Reading the interface between a minibinder and CcdB

A tryptophan just short of the C-terminus is the most distinctive residue of this site, which otherwise mixes leucines and other hydrophobic side chains with charged ones. The target is the Escherichia coli toxin CcdB, a poison of DNA gyrase.

Target sequence: MQFKVYTYKRESRYRLFVDVQSDIIDTPGRRMVIPLASARLLSDKVSRELYPVVHIGDESWRMMTTDMASVPVSVIGEEVADLSHRENDIKNAINLMFWGI

The starting minibinder, 93 residues long: SLMEKFERLMEAFKGNSEKMRSIFEVFVVPLAMHGEEATEEELQIFVNGYNTLSDKDKKDILKFLKEVYKEFKDDEEYKLLADIARRLIERVS

The two are predicted to dock like this:
């Protein structure tokens, strides 16, 4: 579901991802997602517009927008957060990646 | 290609150590997360950008690479990041 954060069912170094695909766009068996990396991996010099900082529990994460991928639904694990309150920041990051604006 | 886009980003950010750090982080972190090593060609692109920097900015980048190595060299999960930093240090030192 769009803007929900999930674990990977299989081990992944990213550990978490956010579903960014519209819920009315049907792609059987796959979803478009952006992986989350621990905020400790990217310094404050890395653009927050292109790589948003998101908070899940007591931890900070970076949306790795340029590593966006299609994943099989079999990889989608447990829902652990909802980022719909960050919709505009996420849309802006995706637009910046694809259109430069 | 990804290599062409990376080269264009490096050209656009020439002469700025903060931009070089950002490029390292946004390019290398995904490689480490995918369990991939940086190719010699990818390392050379970074080295070429490094060579355009002032002596002051070169010192800043080298300090940053050493901090990355020190922080992650003993981290089983992120040791590929330390390895890439080490390989870059060797090439610019």

All structures and effects on binding here come from prediction, not from lab tests. Each candidate adds one or more swaps to the working design, meaning the best binder so far. At the outset, that binder has no reliable placement on CcdB.

It seems that A12K in helix 1 and D74N in a loop are inconsequential for predicted binding. Adding a positive charge and removing a negative one leaves the binder just as poorly placed, and neither swap is kept.

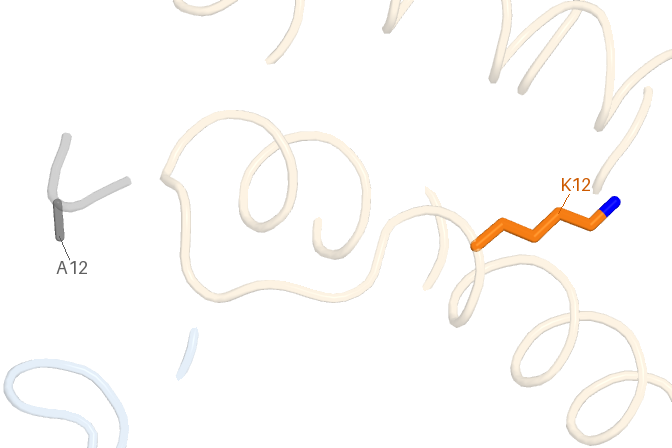
A12K with the old binder overlaid on the new pose, the old side chain gray and the new one orange; no target residue, which would be blue, is in range. Here and below, any dashes link polar atoms that lie close in one sampled model; the text follows the consensus of the predictions, so the two can differ.

For the E40D and L53M variant, predicted affinity stays about level. A shorter acid in helix 3 and a more flexible hydrophobic residue in a loop are mild changes, and the binder still has no settled position. Both are dropped.

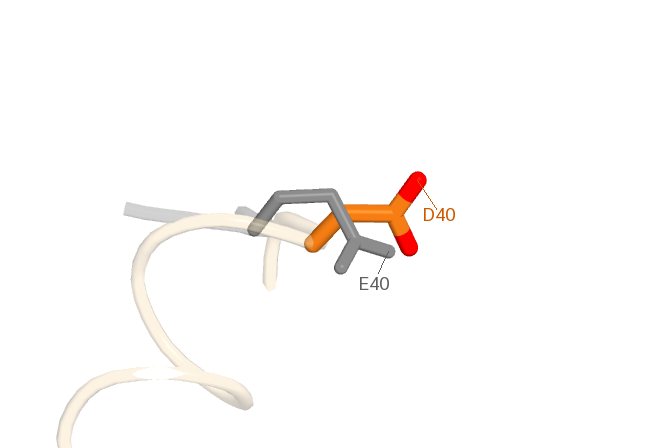
E40D, with no target residue near enough to draw.

Next is S17A in helix 2, and the predicted verdict is an equally poor binder. Alanine generally suits a helix better than serine, but no dependable interface appears, so the starting sequence stays.

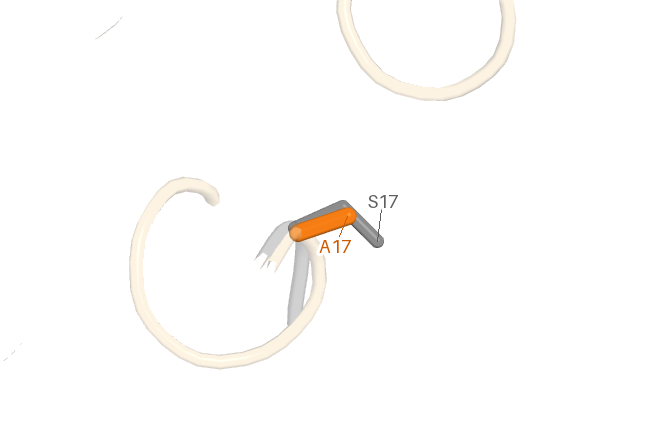
S17A, old binder overlaid on the new pose, with no target residue nearby.

Here it is S22Y in helix 2 and F72D in helix 4 being evaluated, and the result is predicted to bind as poorly as the working design. One position gains an aromatic ring and the other trades one for a charge. The docking remains uncertain, and neither is retained.

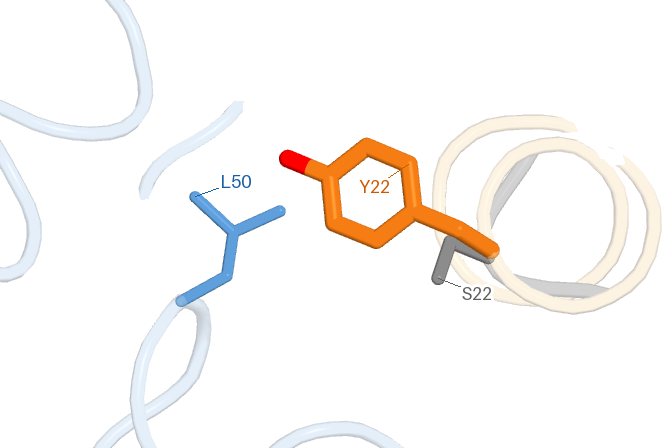
S22Y, old binder overlaid on the new pose, with target Leu50.

The modelled effect of A12K, Y50F and R91K on target engagement is negligible. Alongside the helix 1 lysine, this candidate removes a hydroxyl in helix 3 and exchanges basic residues in helix 5. It is as poorly placed as before and is set aside.

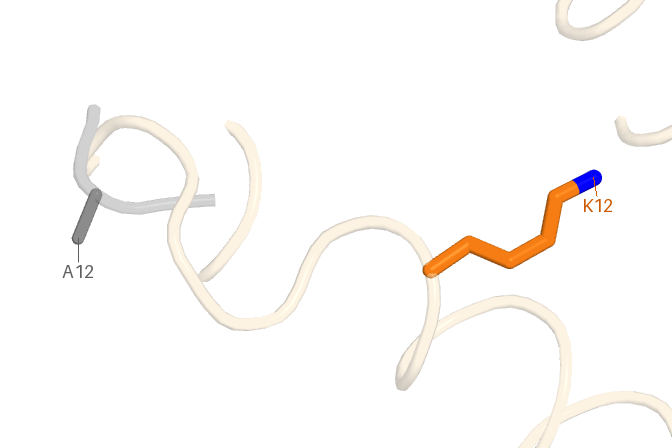
A12K, old binder overlaid on the new pose, with no target residue in range.

It seems that S17A, S54T and F64Y together make little difference to predicted binding. The helix 2 alanine returns with an extra methyl in a loop and an extra hydroxyl in helix 4. There is still no trustworthy interface to interpret, and the working design stands.

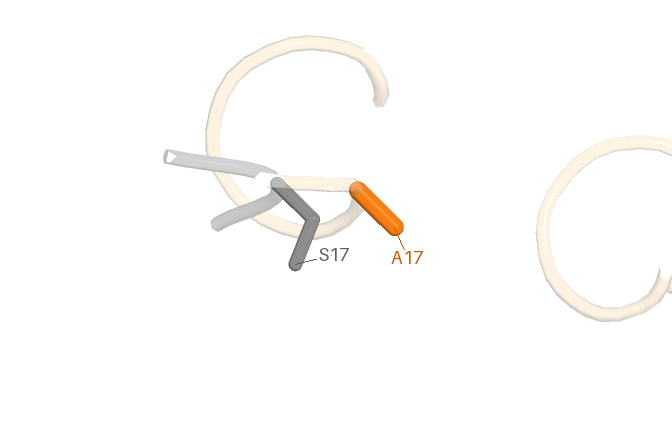
S17A, with no target residue close enough to show.

For the K19L, F27Y and F64Y variant, predicted affinity rises slightly. The binder now has a defined position on CcdB, yet its Leu19 and Tyr27 in helix 2 and Tyr64 in helix 4 make no consistent target contact. The contacts therefore don't explain the gain, and no single swap can claim it. All three enter the working design.

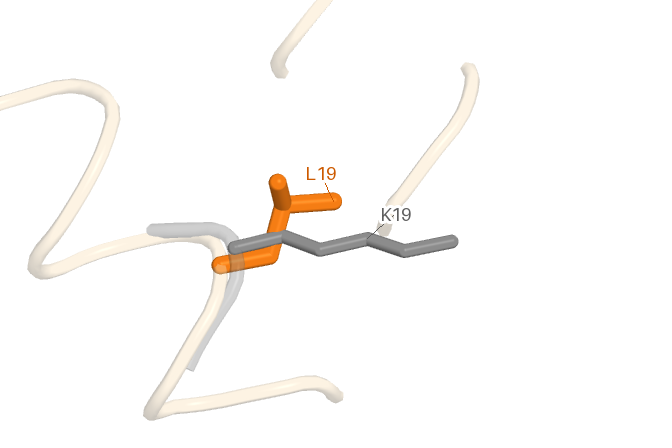
K19L, with no target residue near enough to draw.

For E71D in helix 4 with A85V in helix 5, the predicted verdict is an impaired binder. The binder's Glu71 forms a salt bridge with target Arg40, whereas its Ala85 has no regular partner on CcdB. After the swaps, the placement becomes unreliable. Aspartate keeps the charge but is a methylene shorter and may not reach, though the bulkier valine could also disturb the fold. Both are rejected.

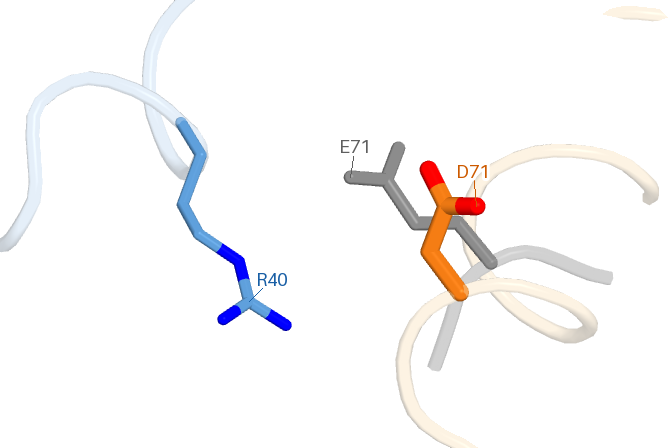
E71D with target Arg40.

Now it is R21D, S22L and G35D under evaluation, and the result is a looser predicted binder with no settled pose. In helix 2 of the working design, Arg21 grazes target Ser43, and Ser22 hydrogen-bonds to the backbone of target Lys45. The binder's loop residue Gly35 brushes target Arg13. A leucine side chain cannot make serine's hydrogen bond, which is one plausible cost, but the charge reversal and the loss of a flexible glycine come with it. None is kept.

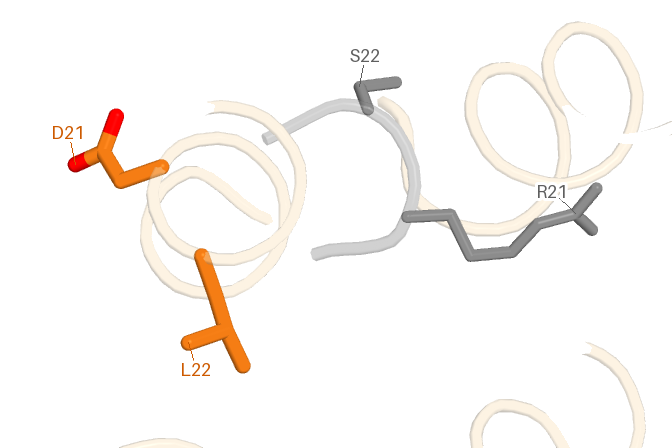
S22L and R21D, old binder overlaid on the new pose, with no target residue nearby.

With E18W and H34L, both in helix 2, modelled target engagement is reduced. Beforehand, binder Glu18 lies against target Lys45, and binder His34 rests on target Asp67 and hydrogen-bonds to it. Afterward, the docking is uncertain. Hydrophobic replacements probably suit these charged partners less well, although the two effects can't be separated. The working design stays.

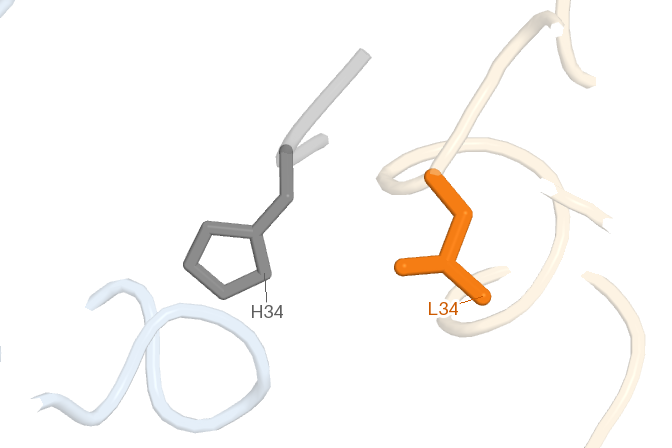
H34L, old binder overlaid on the new pose, with no target residue in range.

It seems that E18W paired with V26F, also in helix 2, is unfavorable to predicted binding. Binder Val26 nestles against target Val46 and Tyr51, where a phenyl ring may be too large, and the glutamate beside target Lys45 is again removed. The candidate loses its defined placement and is discarded. Since E18W appears in both this candidate and the previous one, it could account for either loss.

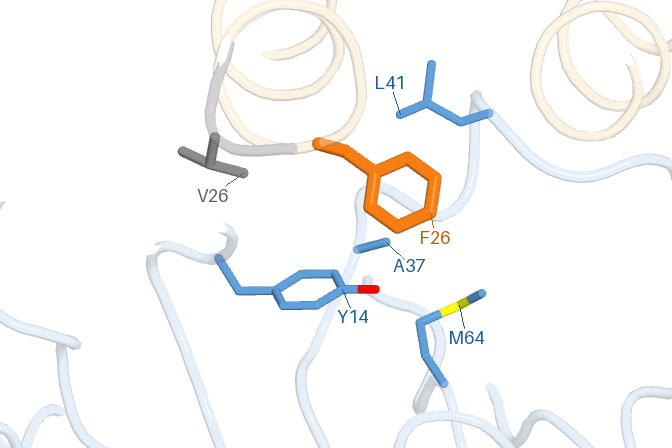
V26F, old binder overlaid on the new pose, with target Tyr14, Ala37, Leu41 and Met64.

For the D75E and Y78I variant, predicted affinity falls. Both positions lie in a binder loop, where Asp75 makes a salt bridge with target Arg40 and the binder's Tyr78 covers target Arg40 and Leu41. A longer acid may misalign the charge pair, and isoleucine lacks the broad face of a ring. Either could explain why the complex is no longer well defined, and neither goes forward.

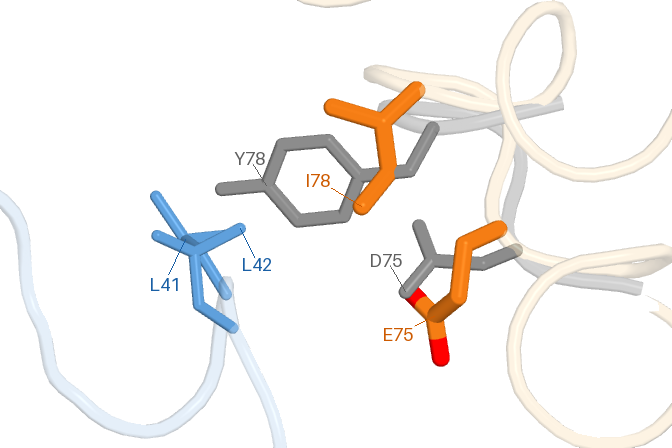
Y78I and D75E, old binder overlaid on the new pose, with target Leu41 and Leu42.

For V29D in helix 2 with F72N in helix 4, the computed verdict is a weaker binder. Binder Val29 sits against target Leu41, Leu42 and Met64, and binder Phe72 also leans on that Leu41. With the swaps, no reliable pose remains. Burying polar groups against hydrophobic side chains strips away their water without supplying new partners, a likely reason for the loss. The original pair stays.

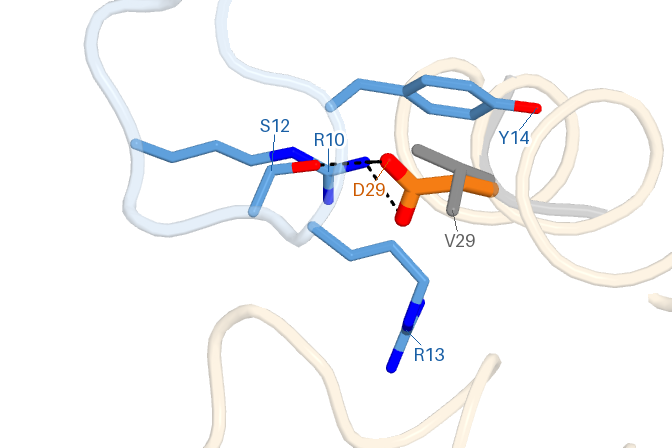
V29D, old binder overlaid on the new pose, with target Arg10, Ser12, Arg13 and Tyr14.

This time it is P30E alone, in helix 2, and the result is predicted to bind far more tightly than the working design. Binder Pro30 touches target Met64, while the new glutamate lies against target Asp67. That brings two negative charges together, so charge matching is an unlikely explanation.

A better inference is that removing proline, which lacks the backbone NH needed for helical hydrogen bonding, lets helix 2 sit differently. The interface does shift elsewhere. Binder Lys5 gains a hydrogen bond to the backbone of target Thr66 and a salt bridge with target Asp67, and binder Leu9 settles on that threonine. Meanwhile, binder Glu18 and Ser22 lose their contacts with target Lys45, and binder Glu25 leaves target Leu42. P30E joins the working design.

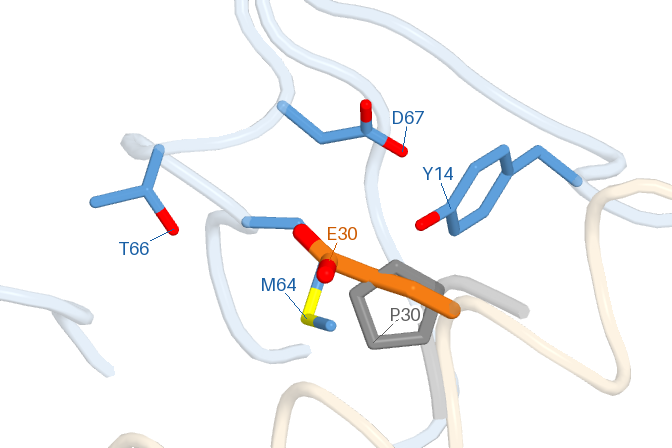
P30E with target Tyr14, Met64, Thr66 and Asp67.

With A12K in helix 1 and E30I in helix 2, modelled target engagement is improved. Binder Ile30 still lies against target Asp67, but without the like charge. Binder Lys12 just reaches target Phe98, Trp99 and Gly100, where alanine had no lasting contact. The binder's Leu19 also picks up target Leu50, while its Lys5 loses the salt bridge to target Asp67. Relief of repulsion is an appealing explanation, but the swaps aren't tested separately here, and the earlier A12K candidates had no defined interface to judge by. Both are carried forward.

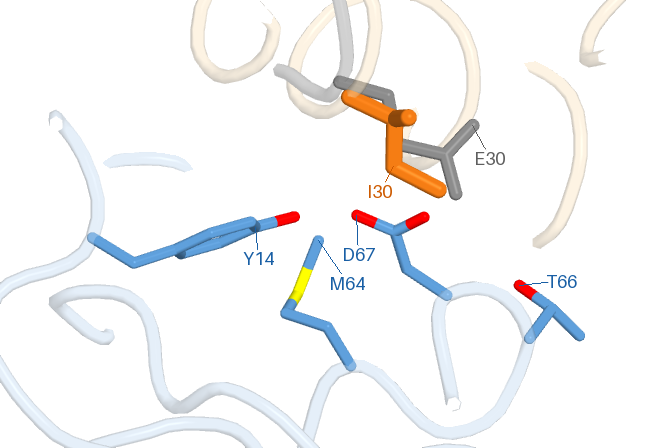
E30I with target Tyr14, Met64, Thr66 and Asp67.

It seems that K12F in helix 1 and Y78W in a loop leave predicted binding about the same. Binder Phe12 meets target Trp99 and Gly100 more fully than lysine does, and binder Trp78 keeps tyrosine's contact with target Leu41. The binder's Phe13 moves from target Leu50 to Leu96 and Gly100, and binder Ile23 takes up that Leu50. However, binder His34 loses its hydrogen bond to target Asp67, and binder Leu81 leaves target Leu41. Gains and losses may cancel, and the working design is unchanged.

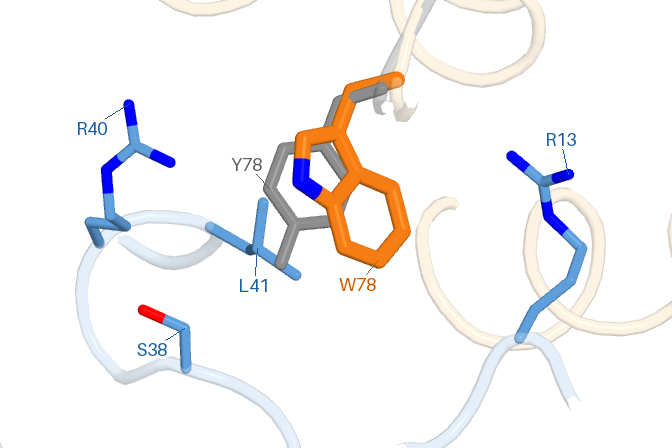
Y78W with target Arg13, Ser38, Arg40 and Leu41.

For the I30L and V68L variant, predicted affinity falls. In helix 2, binder Leu30 meets target Asp67 as isoleucine does, and in helix 4, binder Leu68 turns a glancing contact with target Leu41 into proper packing. Binder Arg21 gains contact with target Lys45, while target Arg13 gains a hydrogen bond to the backbone of binder Ala32 and a salt bridge with binder Glu36. The salt bridge between binder Glu77 and target Arg15 is lost. These contacts don't clearly explain the decline, though altered side-chain shape may worsen the fit. Neither swap is kept.

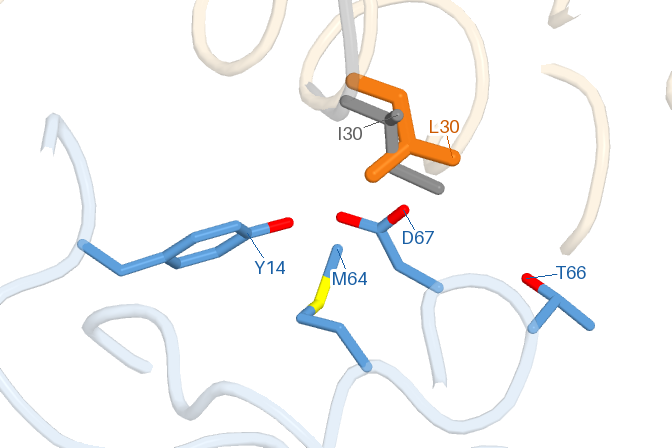
I30L with target Tyr14, Met64, Thr66 and Asp67.

The best design overall is the one produced by A12K and E30I. Relative to the start it carries A12K, K19L, F27Y, P30I and F64Y, and it is predicted to bind far better, with a confidently modelled interface.

Its sequence: SLMEKFERLMEKFKGNSELMRSIFEVYVVILAMHGEEATEEELQIFVNGYNTLSDKDKKDILKYLKEVYKEFKDDEEYKLLADIARRLIERVS

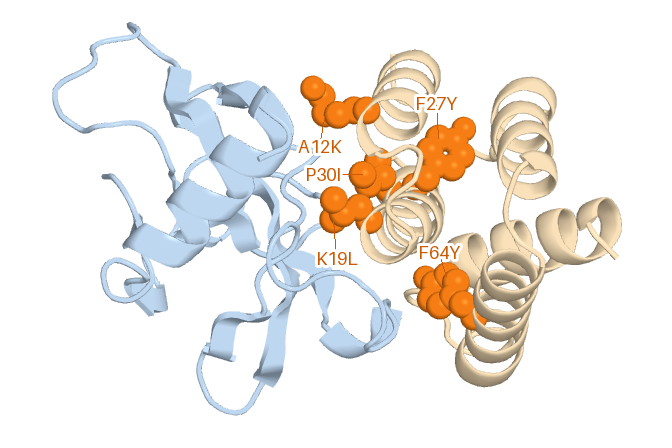
The whole final complex, with the target pale blue, the binder pale orange and side chains that differ from the start as orange spheres.

The predictions favor a binder that lays helix 2 across CcdB's hydrophobic residues. Compact side chains at binder Val26 and Val29 together cover target Leu41, Leu42, Tyr51 and Met64. Larger ones at binder Phe72, Tyr78 and Leu81 surround target Leu41, and binder Phe13 and Leu19 meet target Leu50. Binder Tyr64, without a steady partner when introduced, ends up against target Leu42 and hydrogen-bonded to the backbone of target Leu41. At binder position 30, replacing proline gives the largest predicted gain, and uncharged isoleucine appears in the best combination.

Around that core, the predictions favor matched polar partners: binder Glu71 and Glu77 for target Arg40 and Arg15, binder His34 for target Asp67, and binder Ser22 and Glu25 for hydrogen bonds to target Ser47 and Ser43, respectively. They argue against proline at binder position 30 and, less firmly because the swaps come in groups, against polar residues on the hydrophobic patch, a bulky ring at 26, a shortened acid at 71 and hydrophobic replacements for hydrogen-bonding side chains. Extra aromatic packing on target Trp99 brings no net predicted gain in the combination tried.